Student: How does a minibinder grip an exposed strand edge, where backbone groups need hydrogen bonds and greasy side chains lie beside charged ones? The target is a transcriptional repressor from Bacteroidales.

Target sequence: MQTYSFTTQEILDTLSEGGVKPSAQRIAILRYLMENRIHPTVDEIFKSLQPTNPTLSRTTVYNTLRLLAAACIIRCIETGGGDGVRWDYSQHDHAHFLCASCGKVTDIDYNDASPSFVIPPKGYIVHSTDVIFKGLCPLCSEAV

Starting binder: RPPPPERFIFALDMIEPDGLEINTFIDVTFLTPEAAREFEAAMRREAARRRAQGVRASVRITLLEDLLAQ

Folding the sequences together gives this model.
């Protein structure tokens, strides 16, 4: 189990670094992602936050996630299927594993899988690289 | 008015002969059109190289704004 704890000032500093104006709902959503590294969908974030943020709408969660991703504070993880995207707070590149059966996304240590075929070192800015391996997680593999 | 620099997700989608699926996503902004063309050409050359090795490989290019709108 990985559990993270952040002060409100740390959340505010993260928003400020991305040029995002704070609000109570933006702080709550970013804190959730920073403290809960489970790669949630919009629906999972909304359901987790609504009991303590009763005026929060699903649309506000989605629009906040778009804003944070555009600011490079979080990244969206494209799963390639029809499941929609998942959301990740990370300050560095790493790989992910997507279980094709249960849809769980987990972090994998990343120190080897960068594509080296990108040639022009000038004329572009790479914001992040993500490598996703898709298969069956141990639990789903055991159920076969 | 010139459009702002666009931010893309380039994907190299691969399925190895043994069935292992590997997707690489690169979040990138191009400062010049030539860099964009060179980057895309490099990605497509890699996909072609992997296809010659029996890998099912393709390149997808998506505006980040379009991905986020889904």
């Amino acid at each position: 189990m990985q559990t993270y704890s952040f002060t409100t000032q740390e959340i505010l500093d993260t928003l400020s670094e991305g040029g995002v104006k704070p609000s109570a709902q933006r702080i709550a959503i970013l804190r959730y992602l920073m403290e809960n590294r489970i790669h949630p969908t919009v629906d999972e974030i909304f359901k987790s936050l609504q009991p303590t943020n009763p005026t929060l709408s699903r649309t506000t969660v989605y629009n906040t996630l778009r804003l944070l991703a555009a600011a490079c504070i979080i990244r969206c993880i494209e799963t390639g299927g029809g499941d929609g995207v998942r959301w990740d707070y990370s300050q560095h590149d790493h790989a992910h594993f997507l279980c094709a059966s249960c849809g769980k996304v987990t972090d994998i240590d990343y120190n080897d899988a960068s594509p080296s075929f990108v040639i022009p070192p000038k004329g572009y800015i790479v914001h992040s690289t993500d490598v996703i391996f898709k298969g069956l997680c141990p639990l789903c593999s055991e159920a076969v | 008015r010139p459009p702002p620099p666009e931010r893309f997700i380039f994907a190299l989608d691969m399925i190895e002969p043994d069935g292992l699926e590997i997707n690489t996503f690169i979040d990138v902004t191009f400062l010049t059109p030539e860099a964009a063309r060179e980057f895309e050409a490099a990605m497509r050359r890699e996909a072609a190289r992997r296809r010659a090795q029996g890998v099912r490989a393709s390149v997808r290019i998506t505006l980040l704004e379009d991905l986020l709108a889904q």

Tutor: The binder pairs its second strand with that edge and sets helices alongside. Every structure here, like every gain, loss or tie, is a computational estimate rather than a measurement. We'll label the target's residues as such; all others are the binder's.

Student: Arg7 bonds to target Ala70's backbone, Val28 touches target Tyr124 and Val126, Arg60 pairs with target Glu78, and Gln70's backbone bonds to target Tyr62. Which way does binding move with p.Arg7Thr/p.Val28Ile/p.Arg60Tyr/p.Gln70Trp?

Tutor: Sharply downward, in the prediction. The variant cannot be placed reliably on the target. Losing both arginines' polar contacts may matter, but no substitution is isolated.

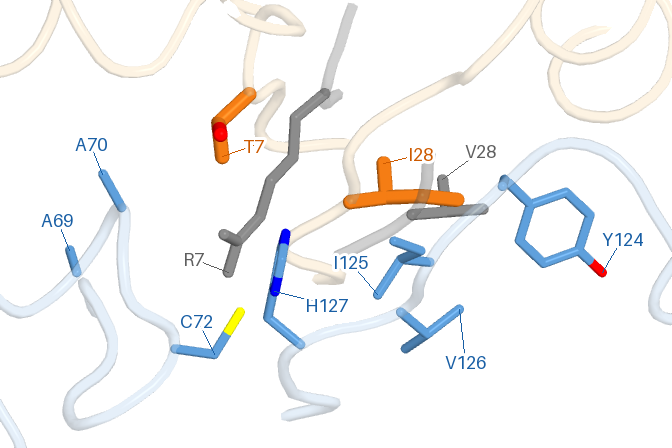
The p.Val28Ile and p.Arg7Thr sites near target Ala70, Tyr124 and His127, with old side chains gray, new ones orange and target residues blue. These views use one predicted model apiece and draw its polar contacts as dashes; the text counts only contacts that most of the models share.

Student: Loop residue Thr32 grazes target Gly123, and Met43, in the first helix, rests on target Phe117. Is p.Thr32Ser/p.Met43Phe better, worse or equivalent?

Tutor: Equivalent, as modelled. Both replacements keep those contacts, so the ring apparently adds little over methionine.

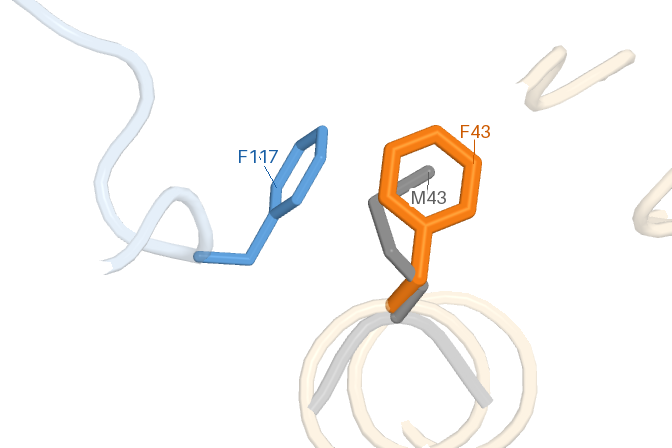
The p.Met43Phe substitution beside target Phe117.

Student: Phe30 ends the pairing strand against target Tyr124. Is the target held less tightly after p.Phe30Ile?

Tutor: No, about equally tightly, by prediction. Ile30 only brushes target Gly123 and Tyr124, suggesting that this ring is dispensable here.

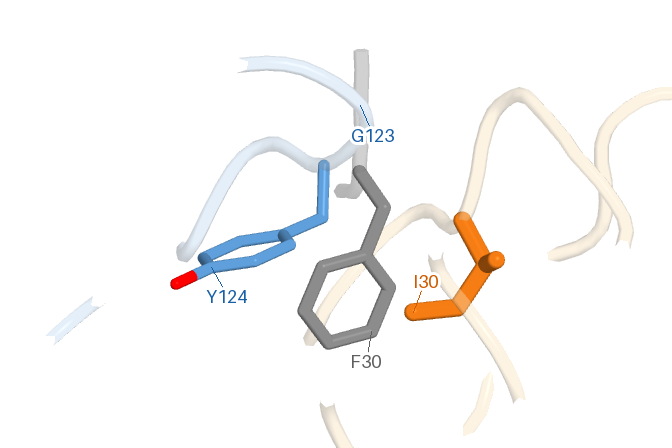
The p.Phe30Ile substitution beside target Gly123 and Tyr124.

Student: Thr24 touches target Pro115 and Val131; Ala69's backbone bonds to target Tyr62. True or false: p.Thr24Phe/p.Ala69Leu impairs recognition?

Tutor: False; predicted recognition holds steady. Leu69 keeps the bond and Phe24 also reaches target Ser114 and Thr129, but Val28 leaves target Val126, perhaps offsetting that.

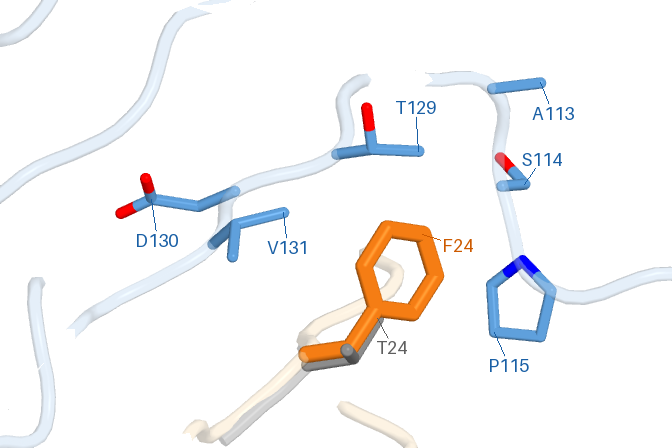
The p.Thr24Phe substitution among target Pro115, Thr129 and Val131.

Student: Glu21 meets target Lys134 through backbone pairing and a salt bridge. What does p.Glu21Arg/p.Ala69Leu do to the complex's strength?

Tutor: Nothing notable is predicted. Arg21 loses the bridge but keeps the pairing, and Leu69 now leans on target Tyr62. That bridge seems to matter little.

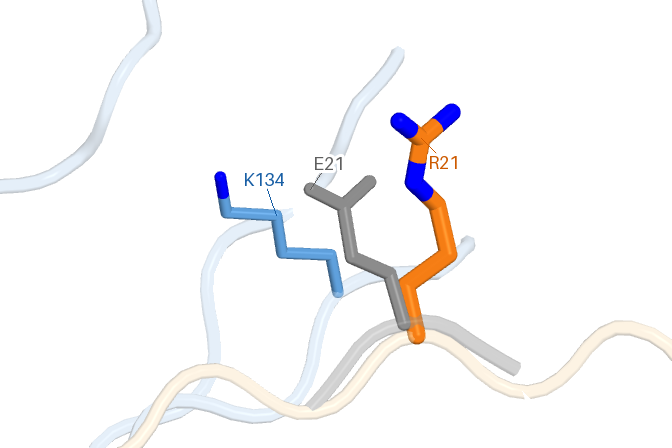
The p.Glu21Arg substitution beside target Lys134.

Student: Phe25, midway along the strand, lies against target Glu78 and Ile132. Does p.Glu21Asp/p.Thr24Ile/p.Phe25Met/p.Ala69Asp favour or disfavour binding?

Tutor: Neither, as computed, so the starting design remains the incumbent. Met25 keeps those contacts and Ile24 adds target Phe117. Asp21 loses its salt bridge while Asp69 gains one to target Arg66, possibly an even trade.

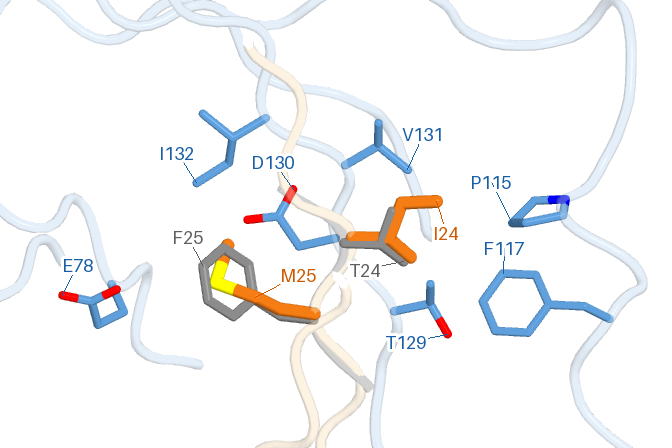
The p.Phe25Met and p.Thr24Ile sites near target Glu78, Phe117 and Ile132.

Student: Ala42, in the first helix, has no lasting target contact. In which direction does p.Ala42Phe take binding?

Tutor: Upward: predicted binding improves, and this becomes the incumbent. Phe42 covers target Val118, Pro120 and Pro121, and Ile26 joins it there, although Val28 loses its packing. The ring probably buries a greasy loop beyond alanine's reach.

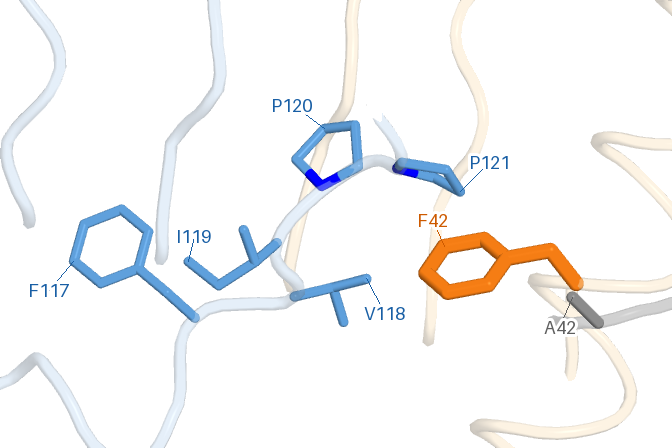
The p.Ala42Phe substitution beside target Val118, Pro120 and Pro121.

Student: Phe25 touches target Ile132, while Leu64, in the second helix, makes no steady contact. How does p.Phe25Lys/p.Leu64Phe rate?

Tutor: A better binder by prediction, and both are carried forward. Lys25 forms a salt bridge with target Glu78, and Phe64 settles on target Ala69 and Ala70. Either charge pairing or covering those small helical residues could be responsible.

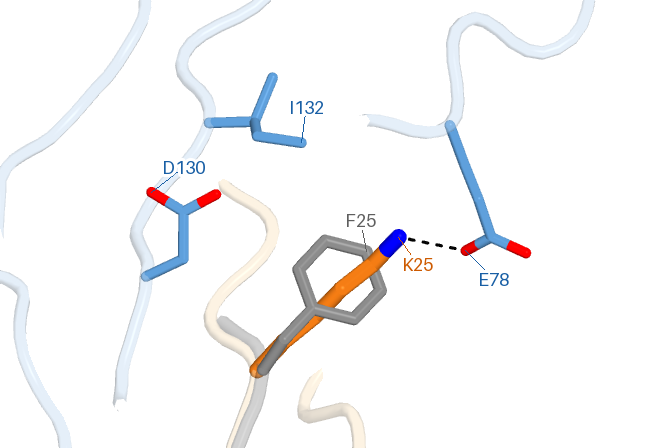
The p.Phe25Lys substitution near target Glu78, Asp130 and Ile132.

Student: Besides those Lys25 and Phe42 contacts, Ala35 grazes target Tyr124, and Leu68 meets target Tyr62 and Arg66. Does p.Lys25Arg/p.Ala35Gly/p.Phe42Val/p.Leu68Ala loosen the grip?

Tutor: Yes, the modelled grip is far looser. Arg25 keeps the bridge and Gly35 stays peripheral, but Val42 scarcely reaches the loop and Ala68 loses the bond to target Tyr62. Shrinking those two hydrophobic residues is the likely cost.

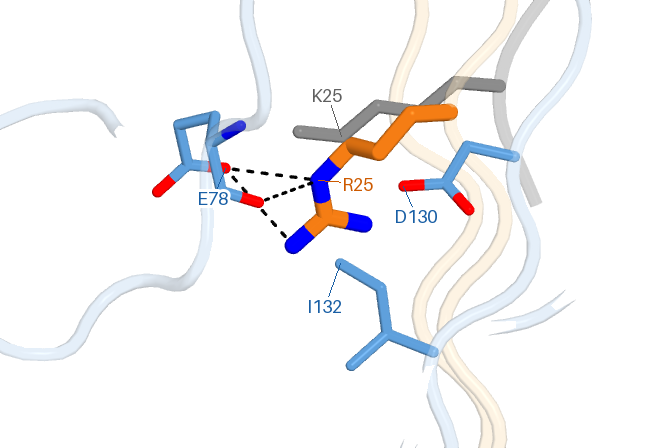
The p.Lys25Arg substitution near target Glu78 and Asp130.

Student: Ile9, in the first strand, has no stable contact; Thr24 touches target Val118 and bonds to target Asp130's backbone. Is it true that p.Ile9Arg/p.Thr24Lys impairs recognition?

Tutor: True, as predicted. Arg9 bridges to target Glu78, but Lys25 stops doing so. Lys24 lies against target Phe117 and Val131, probably poor surroundings for a charge.

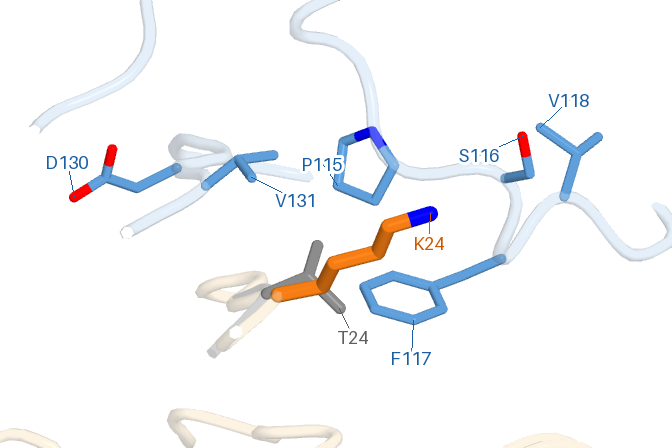
The p.Thr24Lys substitution among target Phe117, Val118 and Val131.

Student: With Phe42 on the target's loop and Leu68 against target Arg66, what does p.Phe42Val/p.Leu68Glu do to the complex?

Tutor: It greatly weakens the computed complex. Glu68 gains a salt bridge to target Arg66, but Val42 touches only target Ile119, and Ile26 loses its loop contacts. The charge pair apparently cannot replace the hydrophobic packing.

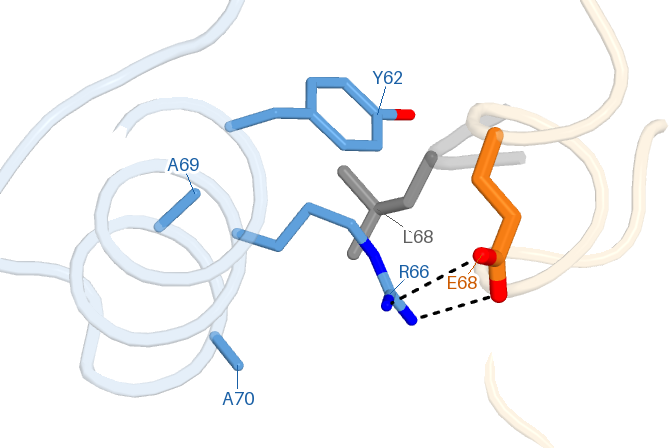
The p.Leu68Glu substitution near target Tyr62 and Arg66.

Student: Asn23 pairs with target Ile132, and Thr29 bonds to target Ile125 and His127; Ala35 and Met43 hardly reach the target. Is p.Asn23Val/p.Thr29Trp/p.Ala35Leu/p.Met43Ile favourable?

Tutor: It strongly disfavours predicted binding. Val23 keeps its pairing and the helix positions stay marginal. Trp29 lies on target Cys72 and His127 without threonine's hydrogen bonds, so its bulk may disrupt that end of the sheet.

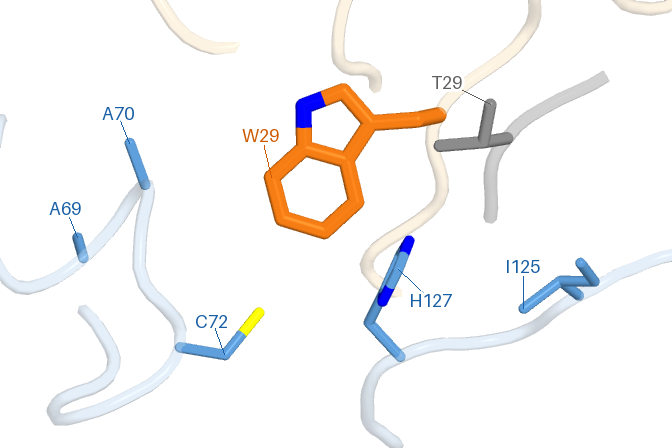
The p.Thr29Trp substitution near target Cys72, Ile125 and His127.

Student: Glu21 pairs with target Lys134, Phe39 touches target Pro120 and Tyr124, and Leu67 and Leu68 touch target Glu78 and Arg66, respectively. Where does binding go with p.Glu21Lys/p.Phe39Asn/p.Leu67Tyr/p.Leu68Phe?

Tutor: Steeply downward, as modelled. Lys21, Tyr67 and Phe68 keep or extend their contacts, whereas Asn39 only skims the loop. That makes the lost ring at 39 the leading suspect.

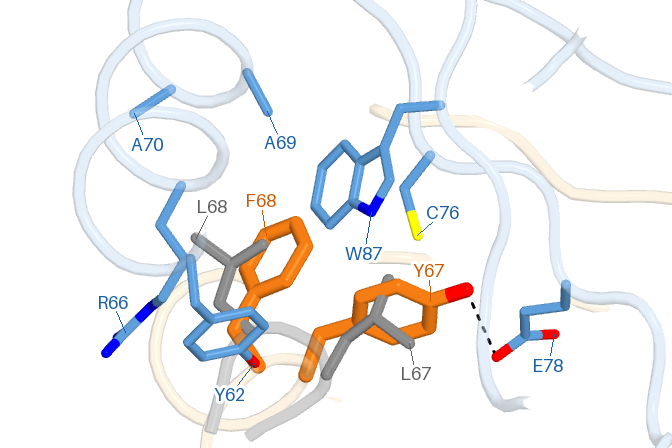
The p.Leu68Phe and p.Leu67Tyr sites near target Arg66, Glu78 and Trp87.

Student: Thr24 still meets target Val118 and Asp130. Is p.Thr24Lys alone better, worse or equivalent?

Tutor: Worse, by prediction. Lys24 touches target Val131 but loses the hydrogen bond, and Ile26 and Phe42 both leave target Pro120. Earlier variants tolerate phenylalanine and isoleucine here, so charge is a likelier problem than size.

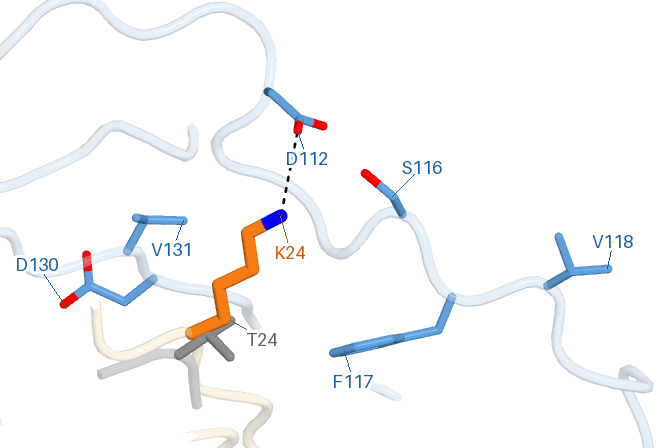
The p.Thr24Lys substitution near target Val118, Asp130 and Val131.

Student: Arg7 contacts target Ala70 and His127, and Phe39 contacts target Pro120 and Tyr124. Is binding less tight after p.Arg7Leu/p.Phe39Arg?

Tutor: Yes, it is expected to be far less tight, and no dependable arrangement emerges. Removing a hydrogen bond donor or putting charge on a greasy patch could each contribute.

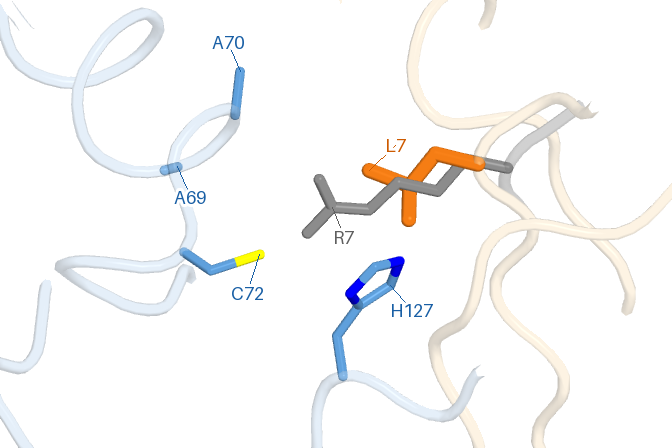
The p.Arg7Leu substitution near target Ala70 and His127, with the variant laid onto the incumbent's pose.

Student: Phe30 rests on target Tyr124, and Arg50, in the first helix, brushes target Phe117 and Val118. Suppose I say p.Phe30Tyr/p.Arg50Gln impairs recognition?

Tutor: True; computed recognition suffers greatly. Tyr30 keeps its contact, Gln50 has no steady one, and Thr24 and Ile26 lose packing. These contacts don't clearly explain so large a drop.

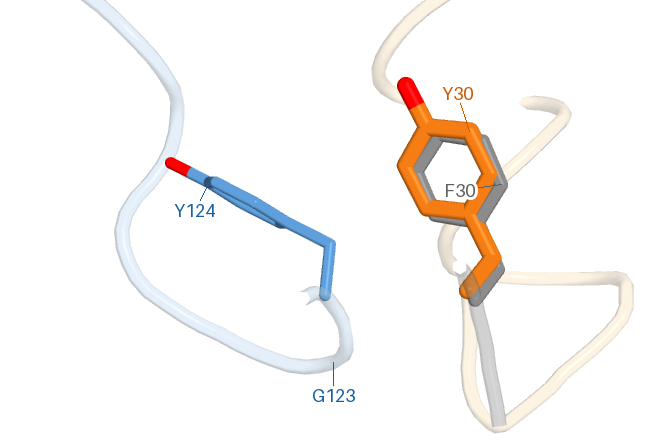
The p.Phe30Tyr substitution beside target Gly123 and Tyr124.

Student: Leu20 touches target Phe133, Asp27 pairs with target His127 and Ser128, and Thr24 and Met43 lie by target Val118. How does p.Leu20Ile/p.Thr24Ile/p.Asp27Asn/p.Met43Phe affect the complex's strength?

Tutor: It weakens the predicted complex greatly. Asn27 keeps the pairing, but Ile20 nearly loses contact. Ile24, Ile26 and Phe43 gather on target Phe117, and Ile26 leaves target Val118, Pro120 and Thr129, perhaps a costly rearrangement.

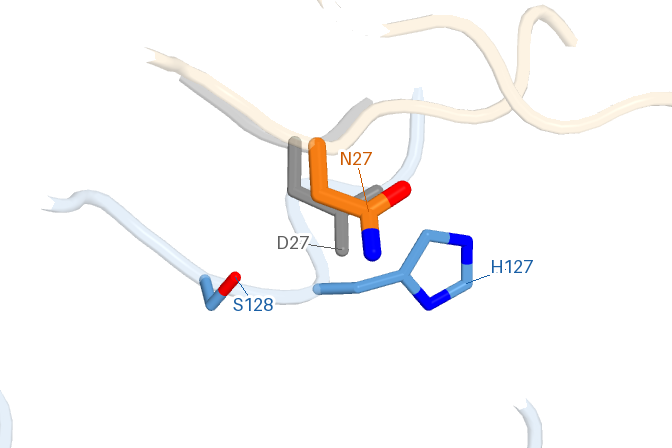
The p.Asp27Asn substitution beside target His127 and Ser128.

Student: Ile9 and third-strand Ile61 lack steady contacts, Asn23 pairs with target Ile132, and Lys25 bridges to target Glu78. Does p.Ile9Arg/p.Asn23Ser/p.Lys25His/p.Ile61Pro favour or disfavour binding?

Tutor: It favours predicted binding and becomes the incumbent. Arg9 takes over the bridge and bonds to target Cys76's backbone, while His25 covers target Glu78 and Ile132. Ser23 keeps the pairing; Pro61 stays off the interface. Arg9 and His25 may usefully divide charge pairing and packing, though neither is isolated.

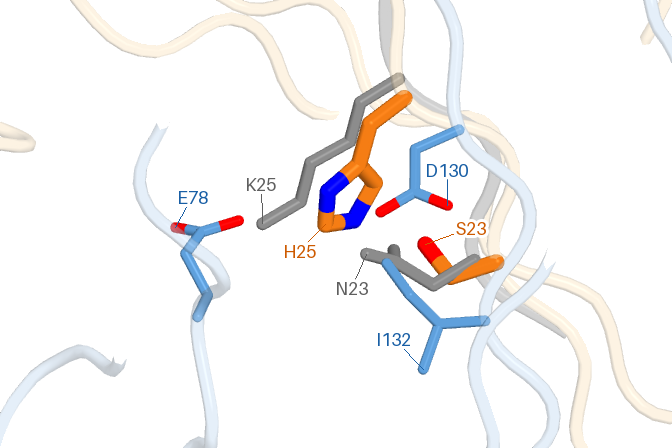
The p.Lys25His and p.Asn23Ser sites near target Glu78, Asp130 and Ile132.

Student: With His25 on target Glu78 and Ile132, which way does p.His25Phe shift binding?

Tutor: Neither way, as computed, so histidine stays. Phe25 lies against target Asp130 and Ile132, suggesting that either ring serves.

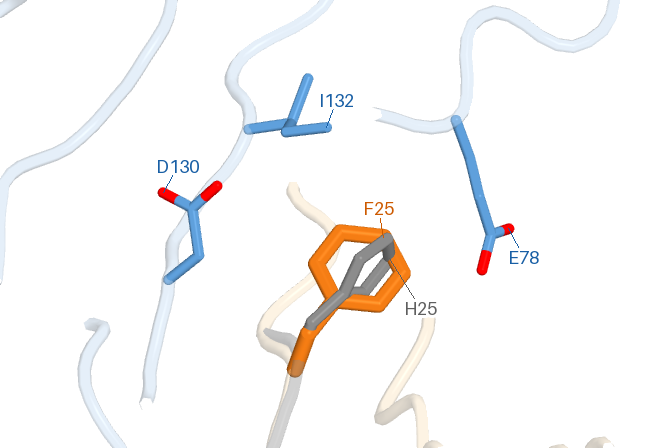
The p.His25Phe substitution near target Glu78, Asp130 and Ile132.

Student: Which design is best overall?

Tutor: The incumbent, carrying p.Ile9Arg/p.Asn23Ser/p.Phe25His/p.Ala42Phe/p.Ile61Pro/p.Leu64Phe. It is predicted to bind far better than the start, with a confidently modelled interface.

Its sequence: RPPPPERFRFALDMIEPDGLEISTHIDVTFLTPEAAREFEAFMRREAARRRAQGVRASVRPTLFEDLLAQ

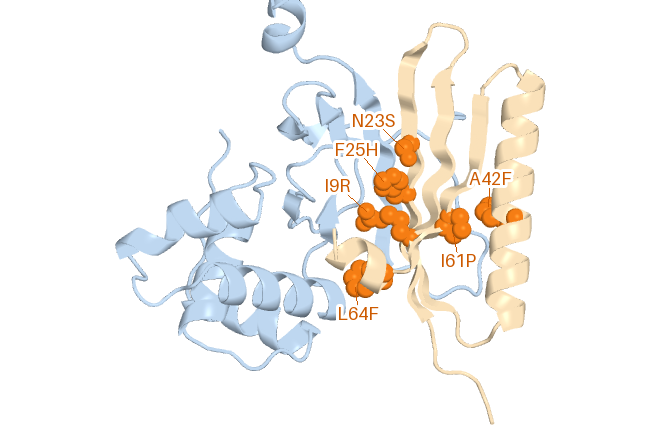
The whole final complex, with the target pale blue, the binder pale orange and side chains that differ from the start as orange spheres.

Student: So what does this target want from a binder?

Tutor: The predictions favour a strand, residues 21 to 29, whose backbone pairs with the target edge from Lys134 to Ile125. Beside it, they favour hydrophobic cover for the target's proline-bearing loop from Ile26, Phe39 and Phe42, the last being the only gain isolated to one substitution. On the other flank, they favour Arg7 and Arg9 bonding to target backbone, a positive partner for target Glu78, and hydrophobic Phe64 and Leu68 against the target's helix.

Positions 21, 25 and 69 appear tolerant. The predictions argue against lysine at 24 and, less certainly because the substitutions come in groups, against shrinking 42, a small or acidic 68, a polar 39, a bulky 29, or removing Arg7 or Arg50.